A protein surface that mixes carboxylates, basic side chains and exposed hydrocarbon poses an awkward chemical problem, because a binder must replace the water stripped from each charge while also fitting the nonpolar groups beside it. The STAS/SEC14 domain-containing protein of an Anaerolineae bacterium presented such a surface, spread over helices, a strand and neighbouring loops, and the binder was an antibody Fv. Nothing was measured, and every structure and effect on binding described here came from prediction.

Target sequence: MTEKHHIEWDNLDKTVVLQTYEKGAGKADIYQMADKSAEMLNEVDHTVHLIIIEPVSRSVVSPTELKYLDKKVPPNQGMVMLVGGDKFSEIVKTIGDNLNNKAVANLRFVQTPEEARQYLVDELGVAYP

Starting Fv: VH: EVQLVESGGGLVQPKGSLKLSCAASGFTFNNPATNWVRQAPGKGLEWVARIRSEYGNYVTYYADSVKDRFTISRDDSQSMLYLQMNNLKTEDTAMYYCVRLLGQYWGQGTSVTVSS VL: DIQMTQSPASLSASVGETVTITCRASGNIYLDVAWFQQKQGKSPQLLVYNAGVLADGVPSRFSGSGSGTQYSLKINSLQPEDFGSYYCQHSSNNRWTFGGGTKLEIK

Heavy- and light-chain residues carry the prefixes H: and L:, and unprefixed residues belong to the target. Numbering runs sequentially along each chain rather than following an antibody scheme. Each mutant was compared with the parent sequence, meaning the best design up to that point.

In the starting model, the heavy chain gathered around the helix running from Glu114 to Leu124. CDR-H1 and CDR-H2 converged on Asp122, and CDR-H3 lay against Glu123 and Leu124. The light chain reached Met79, Glu90, Lys93 and the stretch from Asn106 to Arg108.

For the H:A33L/H:S53G mutant, binding was predicted to be far worse. In the parent, H:Ala33 of CDR-H1 had rested against Asp122 with a main-chain hydrogen bond, and H:Ser53 of CDR-H2 had bonded to the same residue through both backbone and side chain. The mutant could not be placed reliably on the target. Leucine may have crowded the aspartate while glycine deprived it of a hydroxyl partner, but the effects could not be separated.

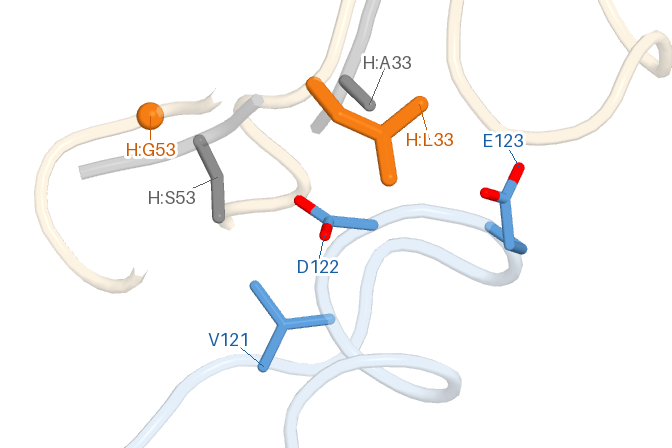
H:A33L/H:S53G laid onto the parent pose beside Val121, Asp122 and Glu123, with old side chains in gray, new ones in orange and target residues in blue. The close-ups each come from a single predicted structure, whose polar contacts are dashed; only those that persist from model to model count as bonds in the text.

The change H:F29L was computed to be neutral for binding. The CDR-H1 phenylalanine had only grazed Ala127, and leucine made no lasting contact, although H:Tyr55 now reached Glu114. Exchanging one hydrophobic group for another at the margin apparently mattered little, and the parent was retained.

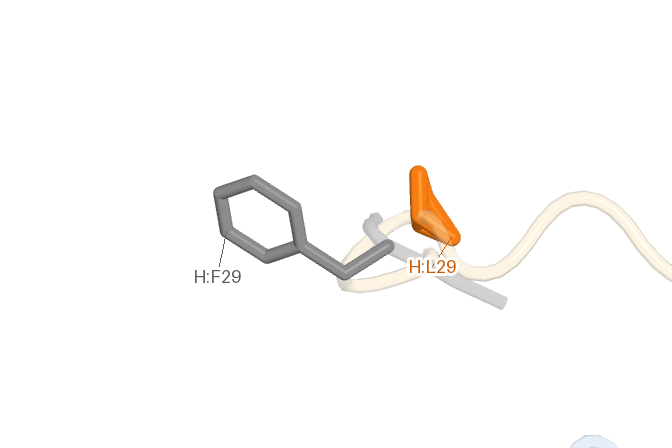
H:F29L, with no target residue near enough to be drawn.

Under H:F29S, the predicted interface became stronger, and this mutant became the parent sequence. Serine brushed Ala127 just as lightly as phenylalanine had, so the differences lay elsewhere. H:Thr28 now lay against Gly125 and hydrogen-bonded to its backbone, and H:Asn30 met Val121, while H:Arg52 lost its packing against Gln118. Since leucine had brought no such benefit, a small polar residue may have let CDR-H1 settle differently against the end of the helix.

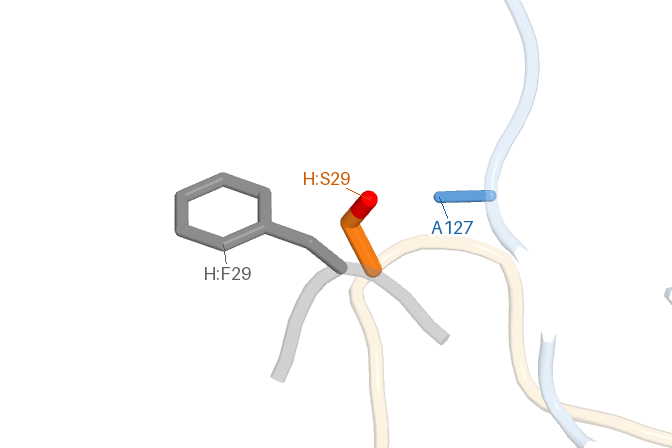
H:F29S beside Ala127.

The predicted affinity of H:L102P/L:L31F was lower than that of the new parent, which was kept. In CDR-H3, proline covered Glu123 and Leu124 as leucine had. In CDR-L1, phenylalanine exchanged the leucine's contacts with Val92 and Ile95 for Lys93 and Phe109. Gly125 also passed from H:Thr28 to H:Asn30, which left Val121. This mutant alone could not show which change was costly.

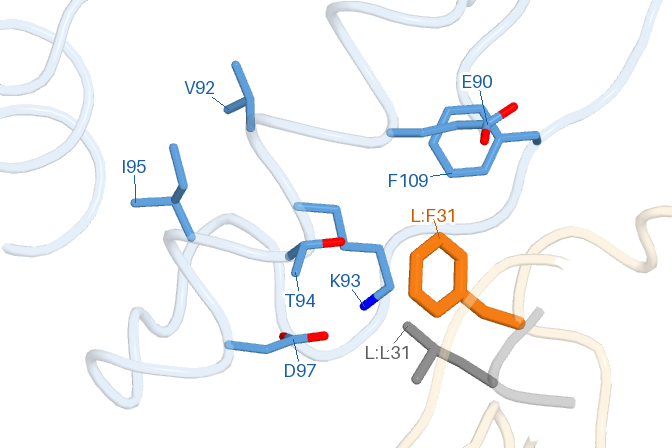
L:L31F among Glu90, Val92, Lys93, Ile95 and Phe109.

Once H:T28N/H:N30M was made, the modelled interaction remained much as in the parent, which stayed in place. Asparagine at H:28 did not sustain the threonine's hold on Gly125. Methionine at H:30 leaned on Gly125 instead, giving up the asparagine's contacts with Val121 and Ala127 and its hydrogen bond to the Val126 backbone. These exposed hydrogen bonds, which compete with water, were probably worth little individually.

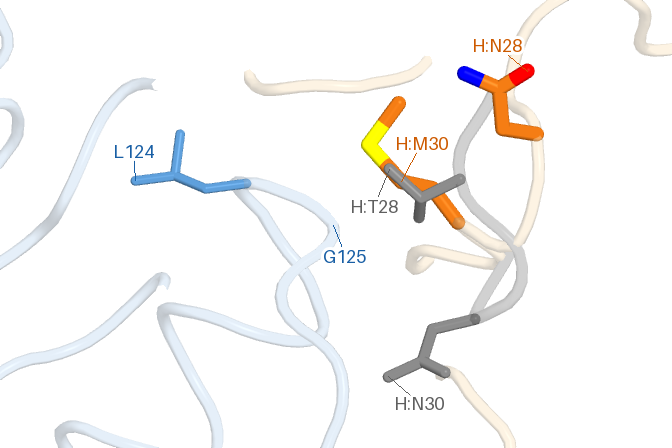
H:T28N/H:N30M near Leu124 and Gly125, with the parent laid onto the mutant's pose.

For H:L102P on its own, the computed binding was far worse. Proline again touched Glu123 and Leu124, while H:Thr28 lost Gly125 and H:Asn30 lost Val121. Similar losses had just been tolerated, so the contacts did not explain the penalty; proline's constrained backbone and missing amide hydrogen may have suited this short loop poorly. The milder decline of H:L102P/L:L31F suggested that the light-chain phenylalanine had offset some of the damage.

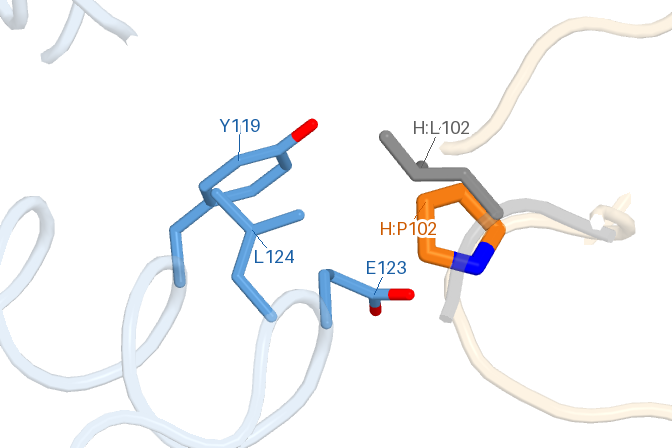
H:L102P beside Tyr119, Glu123 and Leu124.

The change H:L102Y was predicted to be highly detrimental to binding. Tyrosine preserved the leucine's contacts with Glu123 and Leu124 and even added a backbone hydrogen bond to Glu123, although H:Thr28 and H:Asn30 lost packing on Gly125 and Val121. The local contacts again gave no clear reason. Taken with proline, the result implied that leucine's particular shape mattered more than merely touching these residues.

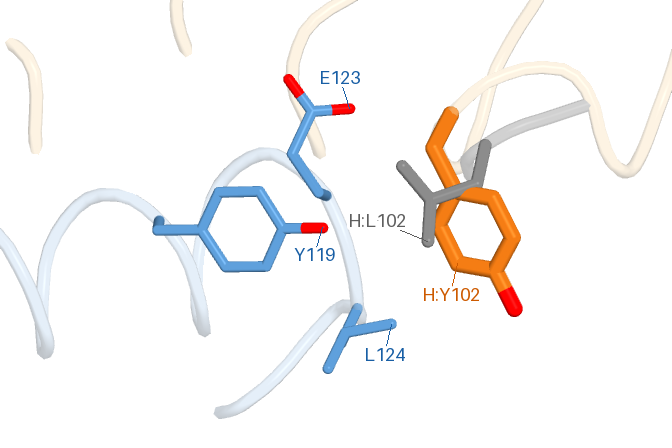
H:L102Y beside Tyr119, Glu123 and Leu124.

Under H:A33Y/H:Y55D, the predicted interface became much weaker. The small H:Ala33 had fitted against Asp122, and H:Tyr55 of CDR-H2 had spread over Arg117, Gln118, Val121 and Tyr128, but no dependable complex emerged for the mutant. Aspartate would cover little of that patch and bring negative charge near an acidic helix. Enlargement of H:33 had also featured in an earlier collapse, although neither case isolated it.

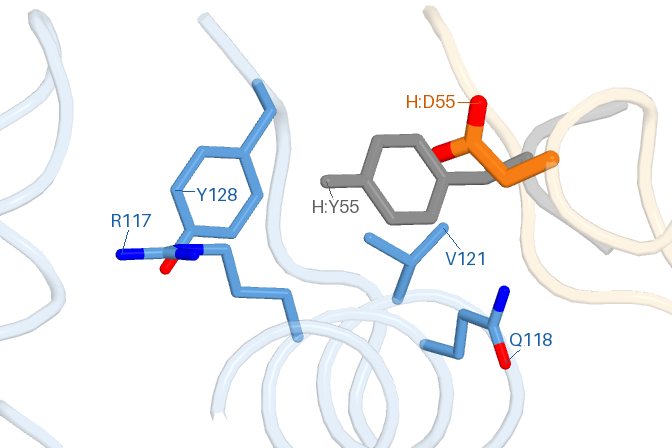
H:Y55D laid onto the parent pose among Arg117, Gln118, Val121 and Tyr128.

The H:Y55R/L:L31F mutant had a higher predicted affinity and became the parent sequence. Arginine covered the same patch as tyrosine and added a salt bridge to Glu114, despite approaching the like charge of Arg117. Its long side chain plausibly supplied both packing surface and reach. L:Phe31 left the leucine's site on Val92 and Ile95 for Lys93, whose methylene chain can support an aromatic ring. H:Asn30 took over Gly125 from H:Thr28, and H:Arg52 hydrogen-bonded to Gln118. Either change, or both, could have produced the gain.

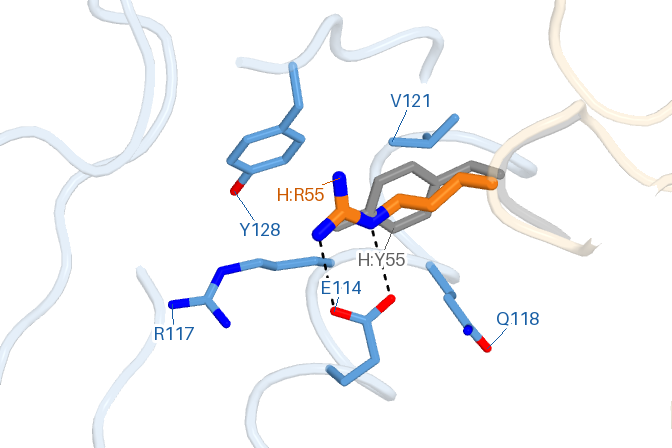
H:Y55R among Glu114, Arg117, Gln118, Val121 and Tyr128.

Once H:P32Q/L:N50D was made, the modelled interaction was severely undermined. H:Pro32 had sat against Asp122, while L:Asn50 of CDR-L2 had touched Met79 and hydrogen-bonded to the Leu107 backbone. The mutant's position on the target was uncertain, so its contacts could not be read. Glutamine may have loosened CDR-H1, and aspartate would both remove a side-chain donor and place a charge beside methionine.

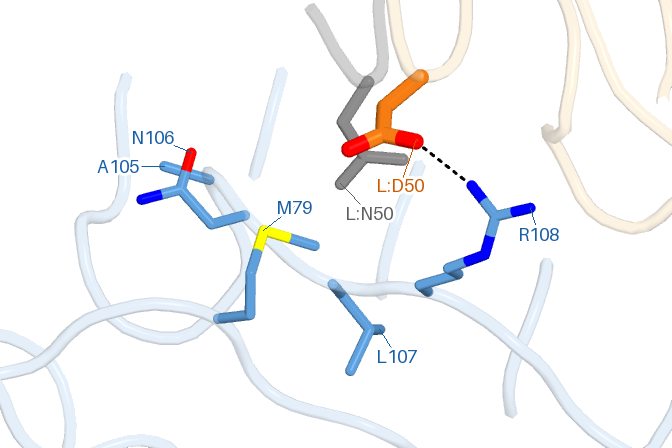
L:N50D beside Met79, Ala105, Asn106, Leu107 and Arg108.

For H:P32Q/L:D32G, binding was likewise predicted to be far worse. Besides replacing the proline against Asp122, this mutant removed the CDR-L1 carboxylate that had paired with Arg108, and no trustworthy binding geometry was obtained. The shared glutamine was a natural suspect, but in each case its companion change also altered a polar contact.

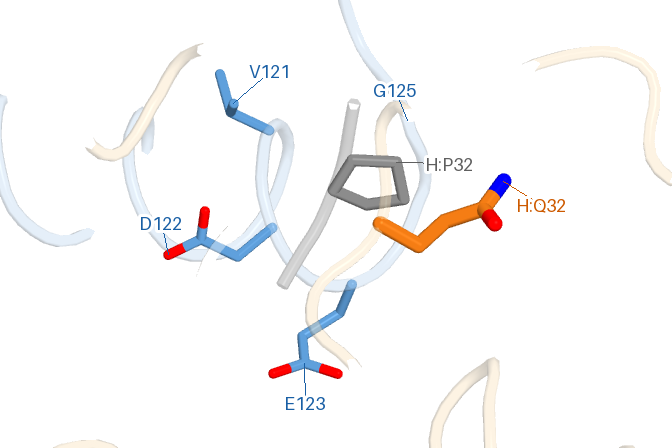
H:P32Q beside Val121, Asp122, Glu123 and Gly125.

The pair H:R50G/H:L102W was computed to be strongly detrimental to binding. H:Arg50 of CDR-H2 had formed a salt bridge with Glu123, and H:Leu102 had packed against Glu123 and Leu124; the mutant had no convincing placement. The glutamate would have lost its counter-charge just as a bulky indole arrived beside it, consistent with the poor showing of tyrosine at H:102.

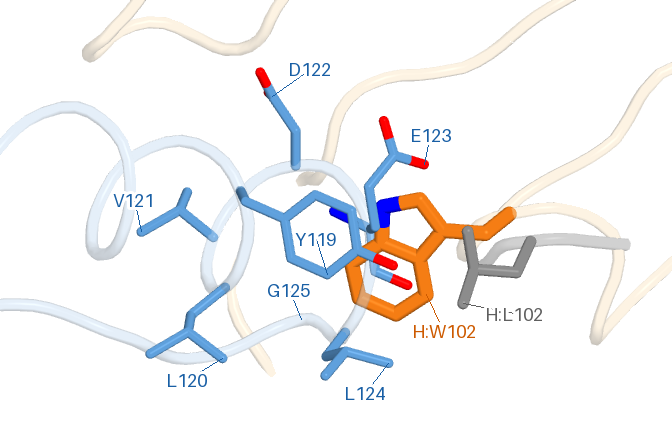
H:L102W laid onto the parent pose beside Tyr119 and the segment from Leu120 to Gly125.

Under H:L101G/L:Y49F, the predicted interface became stronger, and both changes passed into the parent sequence. Glycine surrendered the CDR-H3 leucine's contact with Leu124 and only skimmed Asp122 and Glu123. The framework residue L:Phe49 kept the tyrosine's contact with Met79 and now reached Leu124 as well. Meanwhile, H:Leu102 formed a main-chain hydrogen bond with Glu123, and H:Gln104 also bonded to that residue's backbone. Glycine may have let the loop approach the helix while a ring without a hydroxyl took over the hydrophobic contact, though neither change was tested alone.

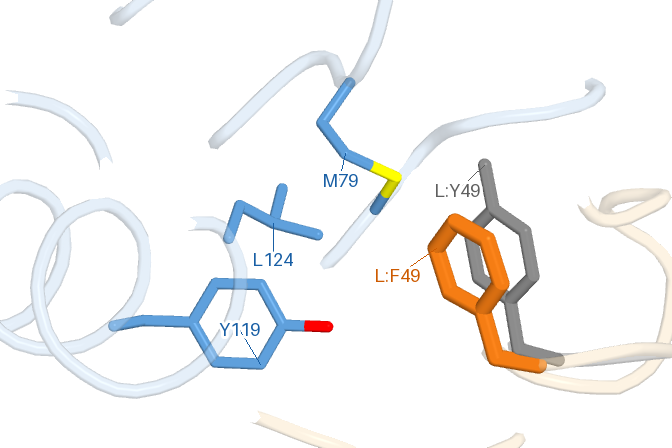
L:Y49F beside Met79, Tyr119 and Leu124.

The predicted affinity of H:R50G/H:R55F was lower, so the parent was kept. Glycine abandoned the salt bridge to Glu123. Phenylalanine still covered Arg117, Gln118, Val121 and Tyr128 but could not pair with Glu114. CDR-H1 also shifted, with H:Asn31 replacing H:Asn30 at Gly125 and H:Pro32 leaving Asp122. The decline despite preserved packing at H:55 suggested that charge pairing contributed, without showing which arginine mattered more.

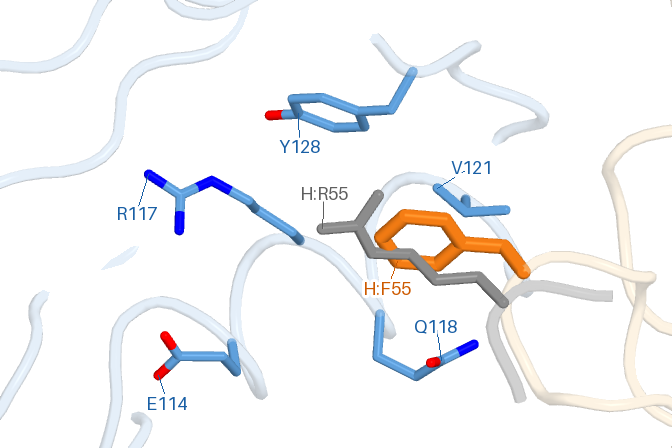
H:R55F among Glu114, Arg117, Gln118, Val121 and Tyr128.

Once H:P32G/L:F31L was made, the modelled interaction was weakened. H:Pro32 had packed against Asp122 and Gly125, whereas glycine only grazed Val121 and Asp122. Leucine at L:31 similarly reduced the contact with Lys93 to a glancing one. H:Asn30 left Gly125, and H:Asn31 moved onto Val121 and the Val126 backbone. Thinner packing on both chains offered a plausible explanation, and the mutant was not carried forward.

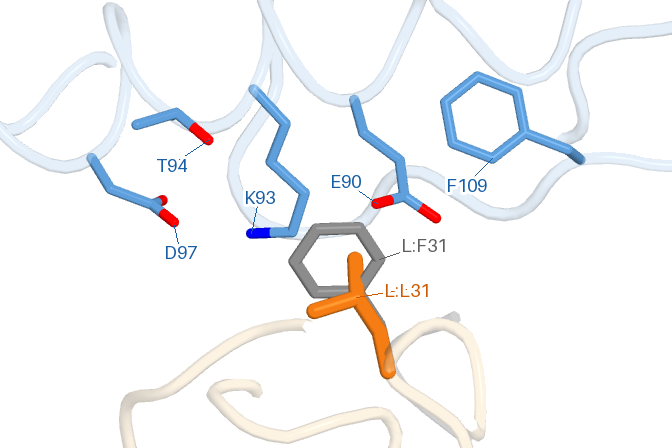
L:F31L among Glu90, Lys93, Thr94, Asp97 and Phe109.

The best design overall therefore combined H:F29S/H:Y55R/H:L101G with L:L31F/L:Y49F. It was predicted to bind far better than the starting Fv, and its interface was modelled with confidence.

Final Fv: VH: EVQLVESGGGLVQPKGSLKLSCAASGFTSNNPATNWVRQAPGKGLEWVARIRSERGNYVTYYADSVKDRFTISRDDSQSMLYLQMNNLKTEDTAMYYCVRGLGQYWGQGTSVTVSS VL: DIQMTQSPASLSASVGETVTITCRASGNIYFDVAWFQQKQGKSPQLLVFNAGVLADGVPSRFSGSGSGTQYSLKINSLQPEDFGSYYCQHSSNNRWTFGGGTKLEIK

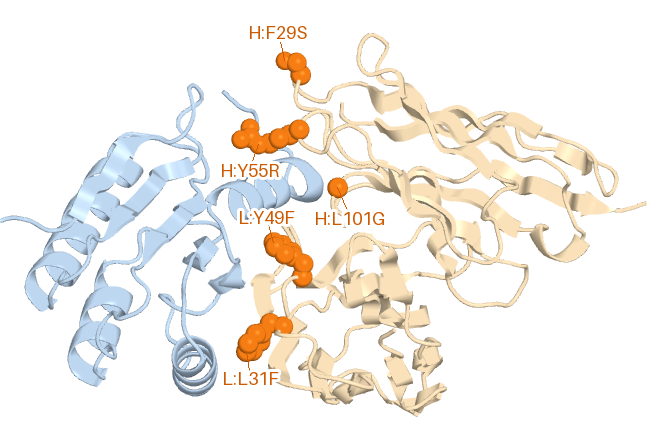
The final complex, with the target in pale blue, the Fv in pale orange and the side chains that differ from the start as orange spheres.

Taken together, the predictions favored a binder built around the acidic helix. Asp122 was enclosed by the compact H:Pro32 and H:Ala33, the hydroxyl of H:Ser53 and the positive charge of H:Arg52. Arginines at H:50 and H:55 answered Glu123 and Glu114, the latter also covering the patch around Val121. Leucine was preferred at H:102, with glycine beside it, and serine at H:29, where only a glancing contact was available. On the light chain, the favored design set phenylalanines against Lys93 and the Met79–Leu124 surface, an aspartate against Arg108, and L:Asn50 against the Leu107 backbone.

The models argued most clearly against proline or tyrosine at H:102. On the weaker evidence of paired changes, they also disfavored enlarging H:33, replacing H:Pro32, introducing aspartate at H:55 or L:50, and removing side chains that paired with the target's charges. The exposed positions H:28 and H:30 appeared more tolerant of substitution.